# Shaping a nanobody interface against Gem-associated protein 6

The chemical problem at any site on Gem-associated protein 6, here from a ray-finned fish (Actinopteri), is one of exchange. A binder must displace water from the surface, covering nonpolar groups closely while finding new partners for the polar groups it buries. The binder studied here is a 125-residue nanobody with three variable loops, CDR1 to CDR3. All structures and binding outcomes below are computer predictions, not measurements.

Target sequence: MNEWREKKPQEWRRYVNNEVKVTAHEKQECQGWVFTVDPVSASVVLVNFQDTGRTCVTVVMGHAVEAVEILKEGGPEMEERLSSLFMPTGHHGLTKQELQHRKDSLRVWLEKNRIPVVEEGETLRVAGVLSVDPPYGPQDCSSSNEIILSRVQSLVQNNPVKM

Starting nanobody: QVQLQESGGGLVQAGGSLRLSCAASGRTSSLNAMGWFRQAPGKEREFVATISLRRDIEYYTDSVKGRFTISRDNAKNTVYLQMNSLKPDDTAVYYCAALGRRRGRILLGGNADYWGQGTQVTVSS

This is the structural model for those sequences.
């Protein structure tokens, strides 16, 4: 049982959005921006942005963590960059208000075309079998029914309301 | 439903290589991520590597970074784990796992929706 795993979740949250050095077993060190700490395993998810434009993500398992040192506090720009990291490509740079507008516009458009839509958090459930996630473009549709997927993707593409 | 089928496990000497495959079938368009976990005897199941299917972002546990590479073939709905420079400590049952769209964006184990049956990897010293 190590000190890191015994911390409370609010203590782990203080590390999020900061650049840290994690010392792990056998004195191995990992450095990066903390995206999150897994509340179940205490594992630390680290992000490194390379000069090539690639993003490298590393997970240090909570049981292997011996020490975590904050090297640099992140600012609002870094916080936004990290919060959008795993969002679909078209979502990047959009505000919550812009995303809500896109969601509402798409729901109205689909309902105008007589397609039932239910909101499930940020996701639109369409015709009971298709999901549309932020930023609500054709590429953000998902369904195991390929006929419905293609049809709804075309409708999303043809939404006349500019976003 | 999604079904996951692993293959490629076996016995290999330290320093050797293996490639694991995980073929996904069923409603695979609903998946956000696929990845690999492992469990050695007497230990907790631990994260190894995941690929985010929506962003093509790969991430690894620190102990395998640089030695293991996760990749995917979308045409075959298959994810691979290329394991190089294998060590006896890599000996474990390796499980394929997948995360559906509603369970968040990062697959770390506790939130996995689908699991394979596992394939044994044994690295002899």
């Amino acid at each position: 049982m190590n000190e890191w795993r015994e911390k409370k979740p609010q203590e782990w949250r203080r590390y999020v959005n900061n650049e840290v050095k994690v010392t792990a077993h056998e004195k191995q060190e990992c450095q990066g921006w903390v995206f999150t700490v897994d509340p179940v395993s205490a594992s630390v998810v680290l992000v490194n942005f390379q000069d090539t434009g690639r993003t490298c993500v590393t997970v240090v398992m909570g049981h292997a963590v011996e020490a975590v040192e904050i090297l640099k506090e992140g600012g609002p720009e870094m916080e936004e960059r990290l919060s959008s990291l795993f969002m679909p490509t078209g979502h990047h740079g959009l505000t919550k208000q812009e995303l809500q507008h896109r969601k509402d516009s798409l729901r109205v458009w689909l309902e105008k075309n007589r397609i039932p839509v239910v909101e499930e958090g940020e996701t639109l459930r369409v015709a009971g079998v298709l999901s549309v996630d932020p930023p609500y473009g054709p590429q953000d549709c998902s369904s195991s029914n390929e006929i419905i997927l293609s049809r709804v993707q075309s409708l999303v593409q043809n939404n006349p309301v500019k976003m | 439903q999604v079904q996951l089928q692993e293959s490629g496990g076996g016995l290999v000497q330290a320093g050797g290589s293996l490639r694991l495959s995980c073929a996904a079938s069923g409603r695979t368009s609903s998946l956000n991520a696929m990845g690999w976990f492992r469990q050695a005897p007497g230990k907790e199941r631990e994260f190894v590597a995941t690929i985010s299917l929506r962003r093509d972002i790969e991430y690894y546990t620190d102990s395998v970074k640089g030695r293991f590479t996760i990749s995917r073939d979308n045409a075959k709905n298959t994810v691979y784990l290329q394991m190089n420079s294998l060590k006896p400590d890599d000996t474990a049952v390796y499980y394929c796992a997948a995360l559906g769209r509603r369970r968040g964006r990062i697959l770390l184990g506790g939130n996995a929706d689908y699991w394979g049956q596992g394939t044994q990897v044994t690295v002899s010293s």

Residues are numbered sequentially along each chain, not by an antibody scheme. Each candidate is made from, and compared with, the baseline, meaning the best design so far. The first baseline is the starting nanobody, for which no reliable bound arrangement is predicted.

## The binder's CDR2 and CDR3 loops

The predicted effect of R55L/Y59I/L108H on binding is detrimental. These mutations put aliphatic side chains at two CDR2 positions and a histidine in CDR3. Neither candidate nor baseline docks convincingly, so contacts cannot explain the difference.

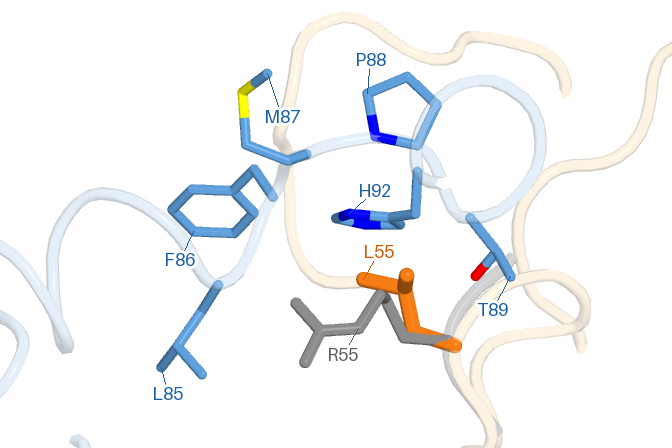
R55L near target L85 to T89, with the old binder overlaid on the new pose; old side chains are gray, new ones orange and target residues blue. Only one of the repeated predictions is pictured each time, with dashes for its possible hydrogen bonds; the text goes by what most predictions agree on, which may be fewer bonds.

The R55N/R101N/L108D variant is predicted to engage the target less strongly than the baseline does. It removes positive charge from both loops and adds an acid to CDR3. Again there is no dependable pose from which to read a cause.

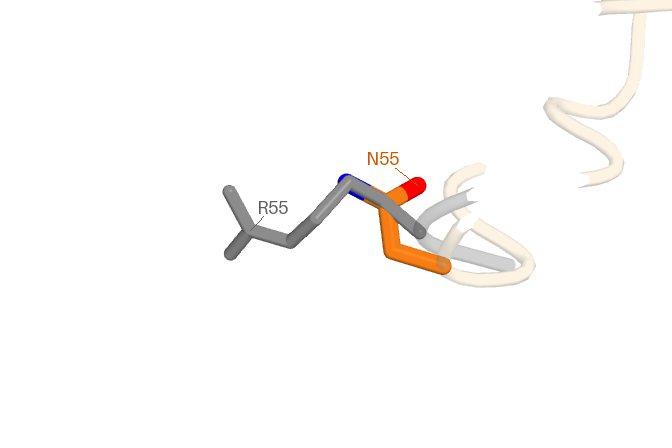
R55N, with the old binder overlaid on the new pose and no target residue near enough to draw.

Probably, R55F/Y59F/R101H leaves the binder holding the target far more tightly in the model. A defined interface appears. In CDR2, F55 lies against target F86, M87 and P88, while F59 covers target V45, V57, V59 and F86. In CDR3, H101 makes a backbone hydrogen bond to target S142 and also bonds to Q153. Burying phenyl rings on nonpolar surface plausibly helps, although no single mutation can be credited. This candidate becomes the baseline.

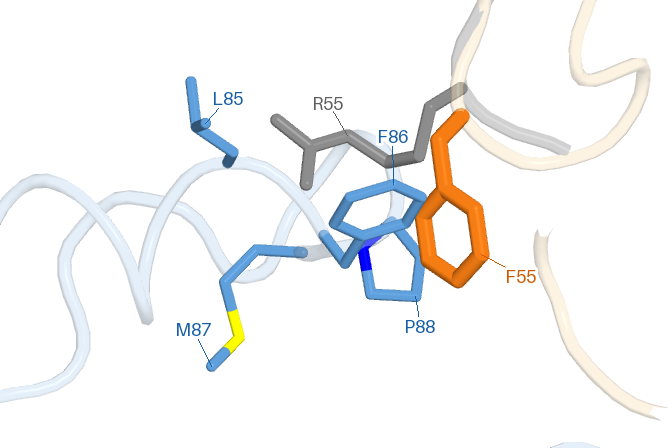
R55F beside target L85, F86, M87 and P88, with the old binder overlaid on the new pose.

For R105P/I106F, the computed reading is a probable large loss in affinity. In the baseline, binder R105 rests on target F86 and forms a salt bridge with D133, and binder I106 fits against target F35 and F86. The candidate has no credible pose. Proline removes the charge and constrains CDR3, while phenylalanine may be too bulky for the space isoleucine fills.

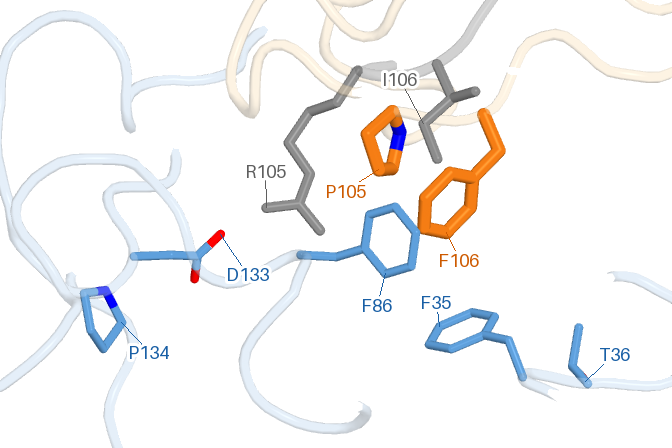
I106F and R105P near target F35, F86 and D133.

The modelled effect of F55Y/F59Y/G104R on binding is strongly detrimental, and the defined pose disappears. Both binder phenylalanines had lain on largely nonpolar surface, where an added hydroxyl might be buried without a partner. Alternatively, CDR3 may need the flexibility of G104, which only grazes target S142.

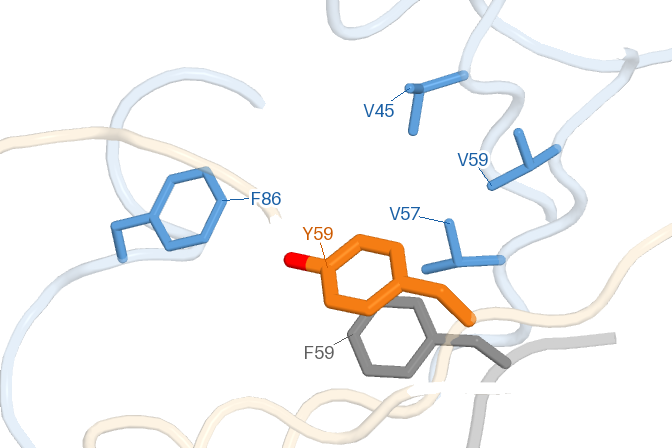
F59Y among target V45, V57, V59 and F86.

## CDR3 and the polar parts of the site

The R102K/R105E variant is expected to bind less strongly than the baseline. Binder R102 had paired backbones with target S143 and formed a salt bridge with E146; lysine keeps the charge but holds no lasting contact. Binder E105 still lies on target F86, but an acid cannot replace the salt bridge to D133. The pose shifts, and binder R54 loses its hold on target Q139.

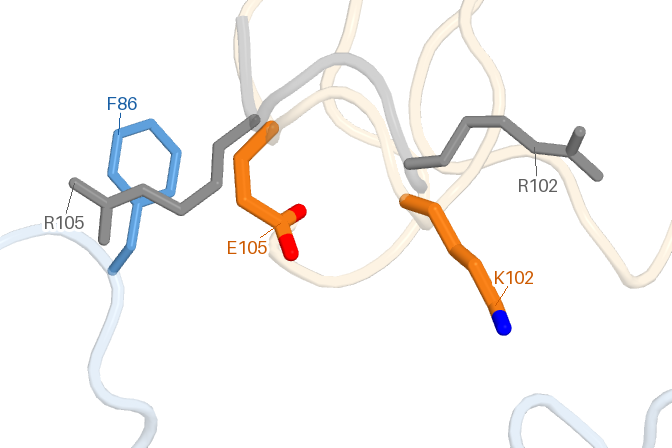
R102K and R105E with target F86, the old binder overlaid on the new pose.

R102S/R105T probably leaves the modelled complex far less tightly bound. Short, neutral side chains replace the binder arginines that paired with target E146 and D133, and no reliable pose remains. Losing both reach and charge is a reasonable explanation.

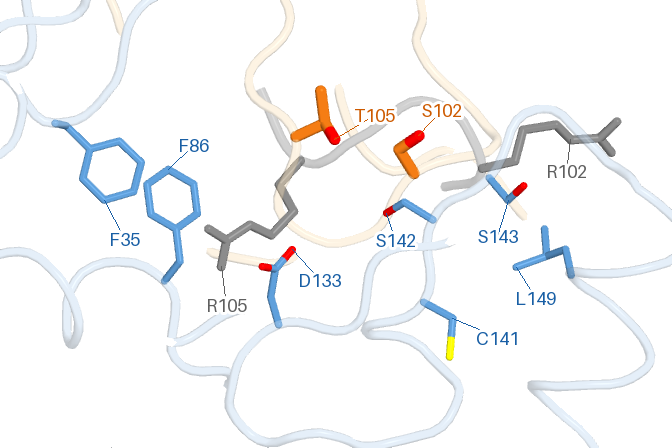
R105T and R102S overlaid on the earlier pose, near target F86, D133, S142 and S143.

The prediction for S52N/G110S is a probable gain in affinity. Neither original residue touched the target consistently. Now N52 in CDR2 lies against target F86, and S110 in CDR3 hydrogen-bonds to target D38 and rests on V40. A small hydroxyl suits an exposed carboxylate, and these additions appear to outweigh the lost hydrogen bond from binder R54 to target Q139. Both mutations enter the baseline.

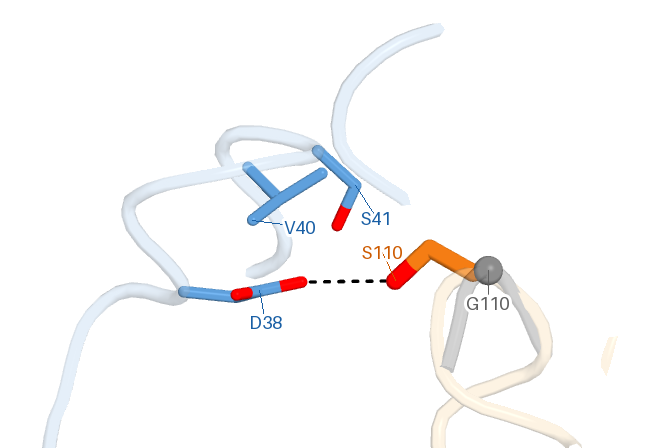
G110S beside target D38, V40 and S41, with the old binder overlaid on the new pose.

## The surface around target F86 and its neighbours

The computed effect of R54N/F55R on binding is strongly detrimental. Binder R54 had lain along target Q139 and D140, forming a salt bridge with the latter, whereas asparagine merely brushes Q139. At binder position 55, arginine gives up phenylalanine's packing on target P88 and P135, but contacts F86 and M87 and hydrogen-bonds to the backbone of L85 and M87. Since position 55 stays engaged, the loss at 54 may be the greater cost.

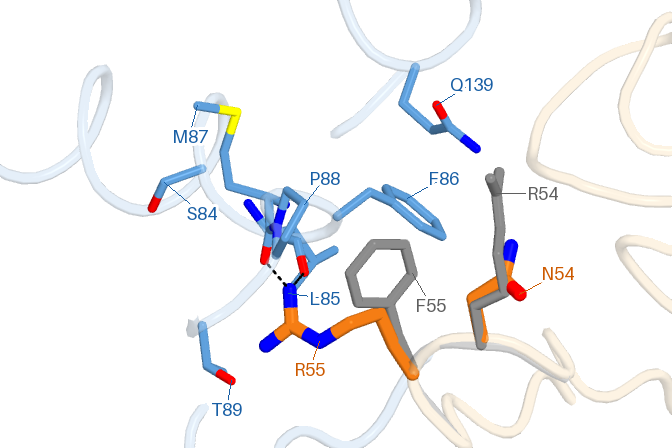
F55R and R54N near target L85, F86, M87 and Q139, with the old binder overlaid on the new pose.

The H101Y/I106V variant is predicted to engage the target far less strongly than the baseline does. Binder H101 has no persistent contact in this baseline, and tyrosine gains one with target L149. However, shortening binder I106 to valine loses target F86 and leaves only a glancing touch on F35. The new contact seemingly cannot repay the loosened packing on those rings.

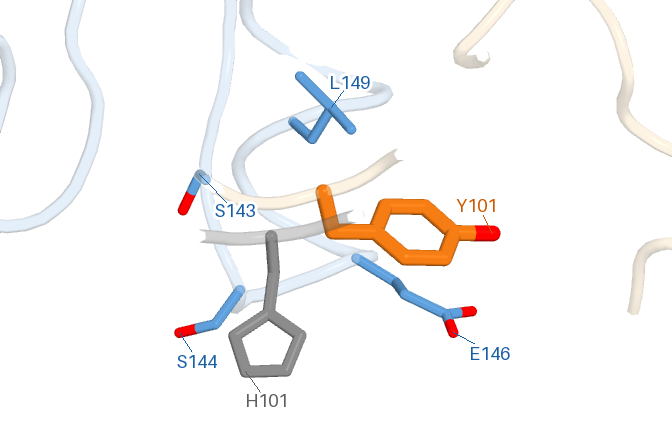
H101Y near target S143, S144, E146 and L149.

Probably, S30V/F59V leaves predicted binding about as tight as before. In CDR1, V30 skims target Q139 and Q153, where serine had no regular contact. Binder V59 retains only target V57 from the patch that phenylalanine covered. Elsewhere, binder R27 bonds to target S150, binder T61 bonds to the backbone of target V59, and binder H101 meets target L149. Gains and losses appear to balance, and the baseline is unchanged.

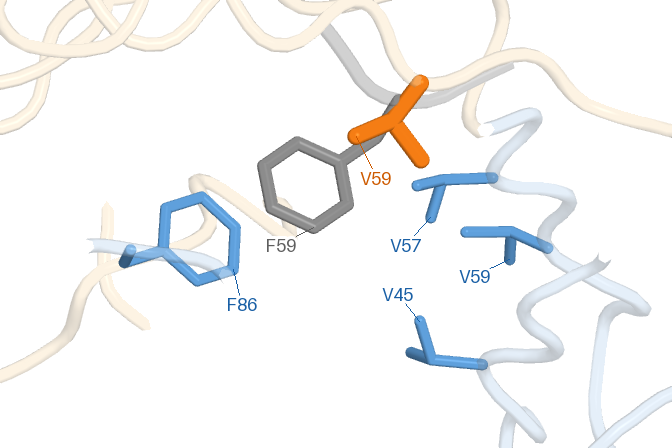
F59V among target V45, V57, V59 and F86.

For R54N/H101R/S110G, the model suggests a large loss in affinity, with no trustworthy pose. The binder gives up the R54 salt bridge to target D140 and the S110 hydrogen bond to target D38, while restoring the starting arginine at a position that had no stable contact. Any of these changes could contribute.

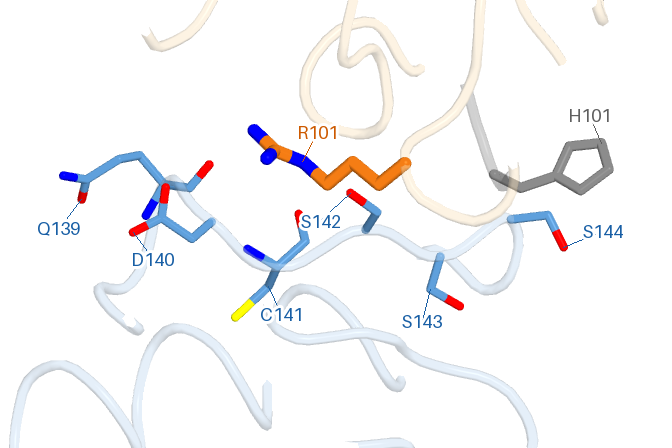
H101R overlaid on the earlier pose, near target Q139 to S144.

The predicted effect of E58D/R105Q on binding is strongly detrimental. Binder E58 only grazes target V57, and binder R105 now packs on target F86 without its earlier salt bridge. These modest contacts do not explain why the candidate fails to settle into a pose.

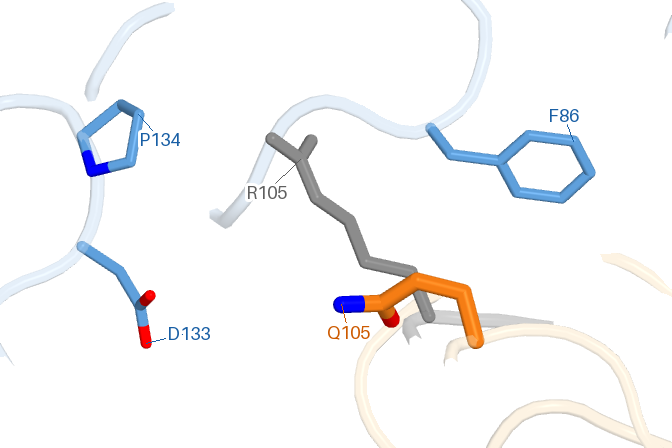
R105Q near target F86, D133 and P134.

The F55R/F59V variant is computed to engage the target far more strongly than the baseline does. Replacing phenylalanine, binder R55 stretches along target F86, M87, P88 and T89 and hydrogen-bonds to the backbone of S84, L85 and M87. Arginine suits this stretch because its hydrocarbon stem can pack while its tip donates to backbone carbonyls. The smaller binder V59 contacts target V57 and F86, no longer reaching target V45 or V59.

The pose also shifts. In the binder framework, E46 takes over from F47 on target M61, T61 bonds to the backbone of target V59, and E44 leaves target H63. Binder R54 gains target P88 and loses its salt bridge to D140. Neither mutation brought a gain with its earlier partner, so valine may allow a seating that favors the arginine. Both are carried into the baseline.

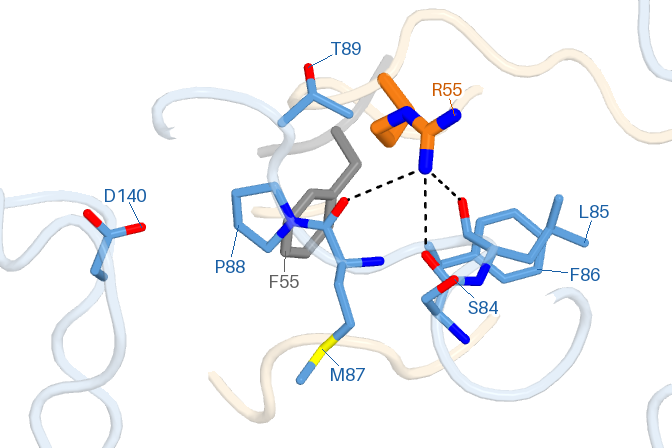
F55R beside target S84 to T89 and D140.

R27S/R55H probably leaves the binder less tightly bound in the model. In CDR1, serine loses the R27 hydrogen bond to target S150 and only skims E146. Binder H55 still packs on target F86, M87 and P88, but bonds only to the M87 backbone, presumably for lack of reach. Although binder R105 gains packing on target F86, binder R103 loses target P88 and its salt bridges to D133 and D140.

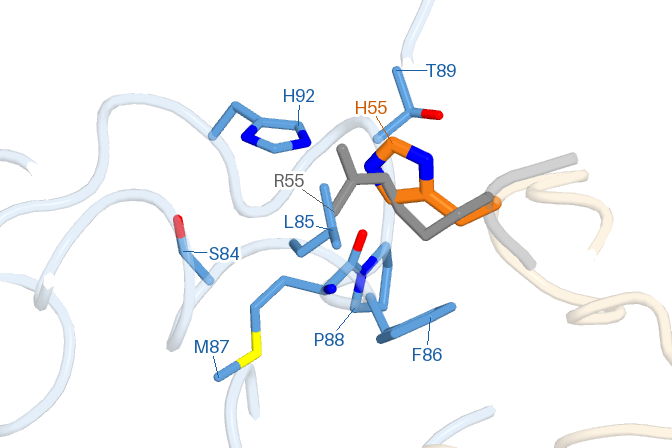
R55H beside target S84 to T89 and H92.

The computed reading of R105S/I106Y/L108H is a probable large loss in affinity, with no convincing pose. Binder R105 had only brushed target F86, but I106 packed on target F35, V45 and F86, and L108 on target D38 and V45. More polar rings may fit poorly where branched aliphatic side chains sat.

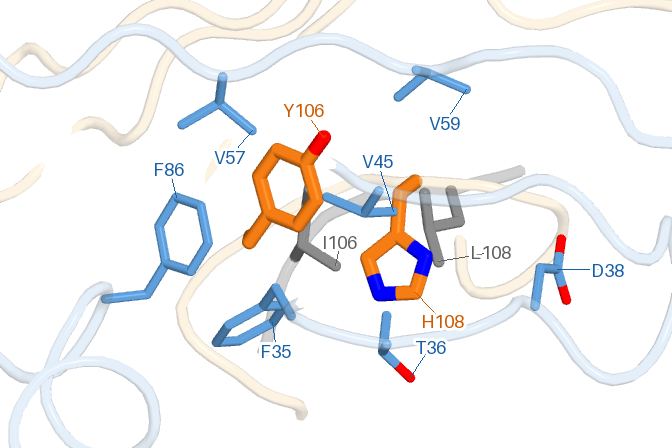
I106Y and L108H overlaid on the earlier pose, near target F35, D38, V45 and F86.

The modelled effect of R102S/R105F on binding is detrimental. Binder position 102 has no lasting contact before or after, and F105 packs on target F86 and P88, where arginine only grazed F86. Yet binder R55 loses its bond to the target S84 backbone, and binder R103 loses target P88 and the D133 salt bridge. The ring may gain its contacts at the expense of neighbouring ones.

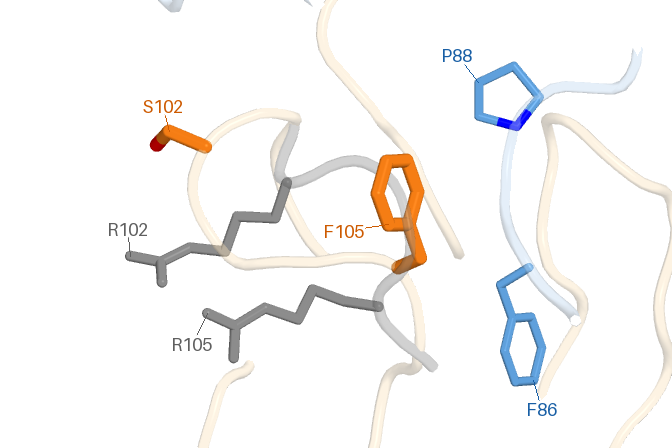
R105F and R102S with target F86 and P88.

## The interface as a whole

The best design is the baseline established by F55R/F59V. It differs from the start by S52N/Y59V/R101H/G110S, with position 55 back at its original arginine, and is predicted to bind far better, through a well-defined interface.

Final nanobody: QVQLQESGGGLVQAGGSLRLSCAASGRTSSLNAMGWFRQAPGKEREFVATINLRRDIEVYTDSVKGRFTISRDNAKNTVYLQMNSLKPDDTAVYYCAALGHRRGRILLGSNADYWGQGTQVTVSS

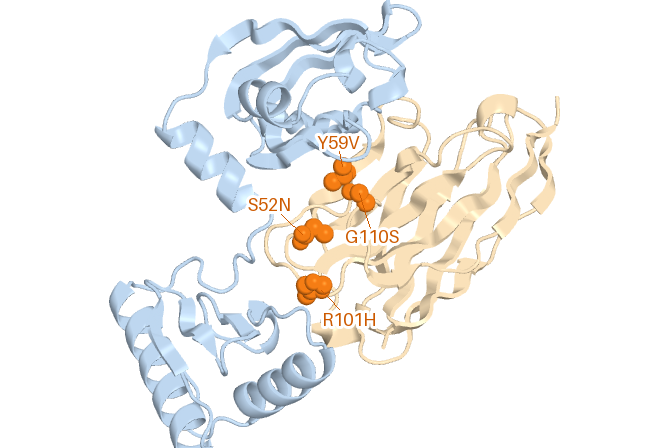
The final complex, with the target pale blue, the binder pale orange and side chains that differ from the start as orange spheres.

The predictions favor close packing around target F86 and the adjoining F35, V45 and V57, supplied by binder N52, I57, V59, I106 and L108. Position 59 accommodates phenylalanine, or valine in the best design, while 106 and 108 are best left as branched aliphatic residues. Alongside V59, position 55 favors arginine, which both covers the target's S84 to T89 stretch and bonds to its backbone.

Around this centre, the predictions favor matched polar groups: binder R103 for target D133 and D140, a small hydroxyl at binder 110 for target D38, binder Y114 for target E146, and binder R27 for target S150. The framework contributes too, with binder E44 pairing with target R5, and binder Y60 and D62 making backbone bonds to the target strand at V57 to V59.

The changes to avoid are resizing binder I106, placing tyrosine at 59, and replacing R54, R102 or R105, even where their contacts look sparse. Each was tested only alongside other mutations, so these cautions are inferences. The predictions favor judging a side chain together with its neighbours, since a new contact can cost more elsewhere than it gains.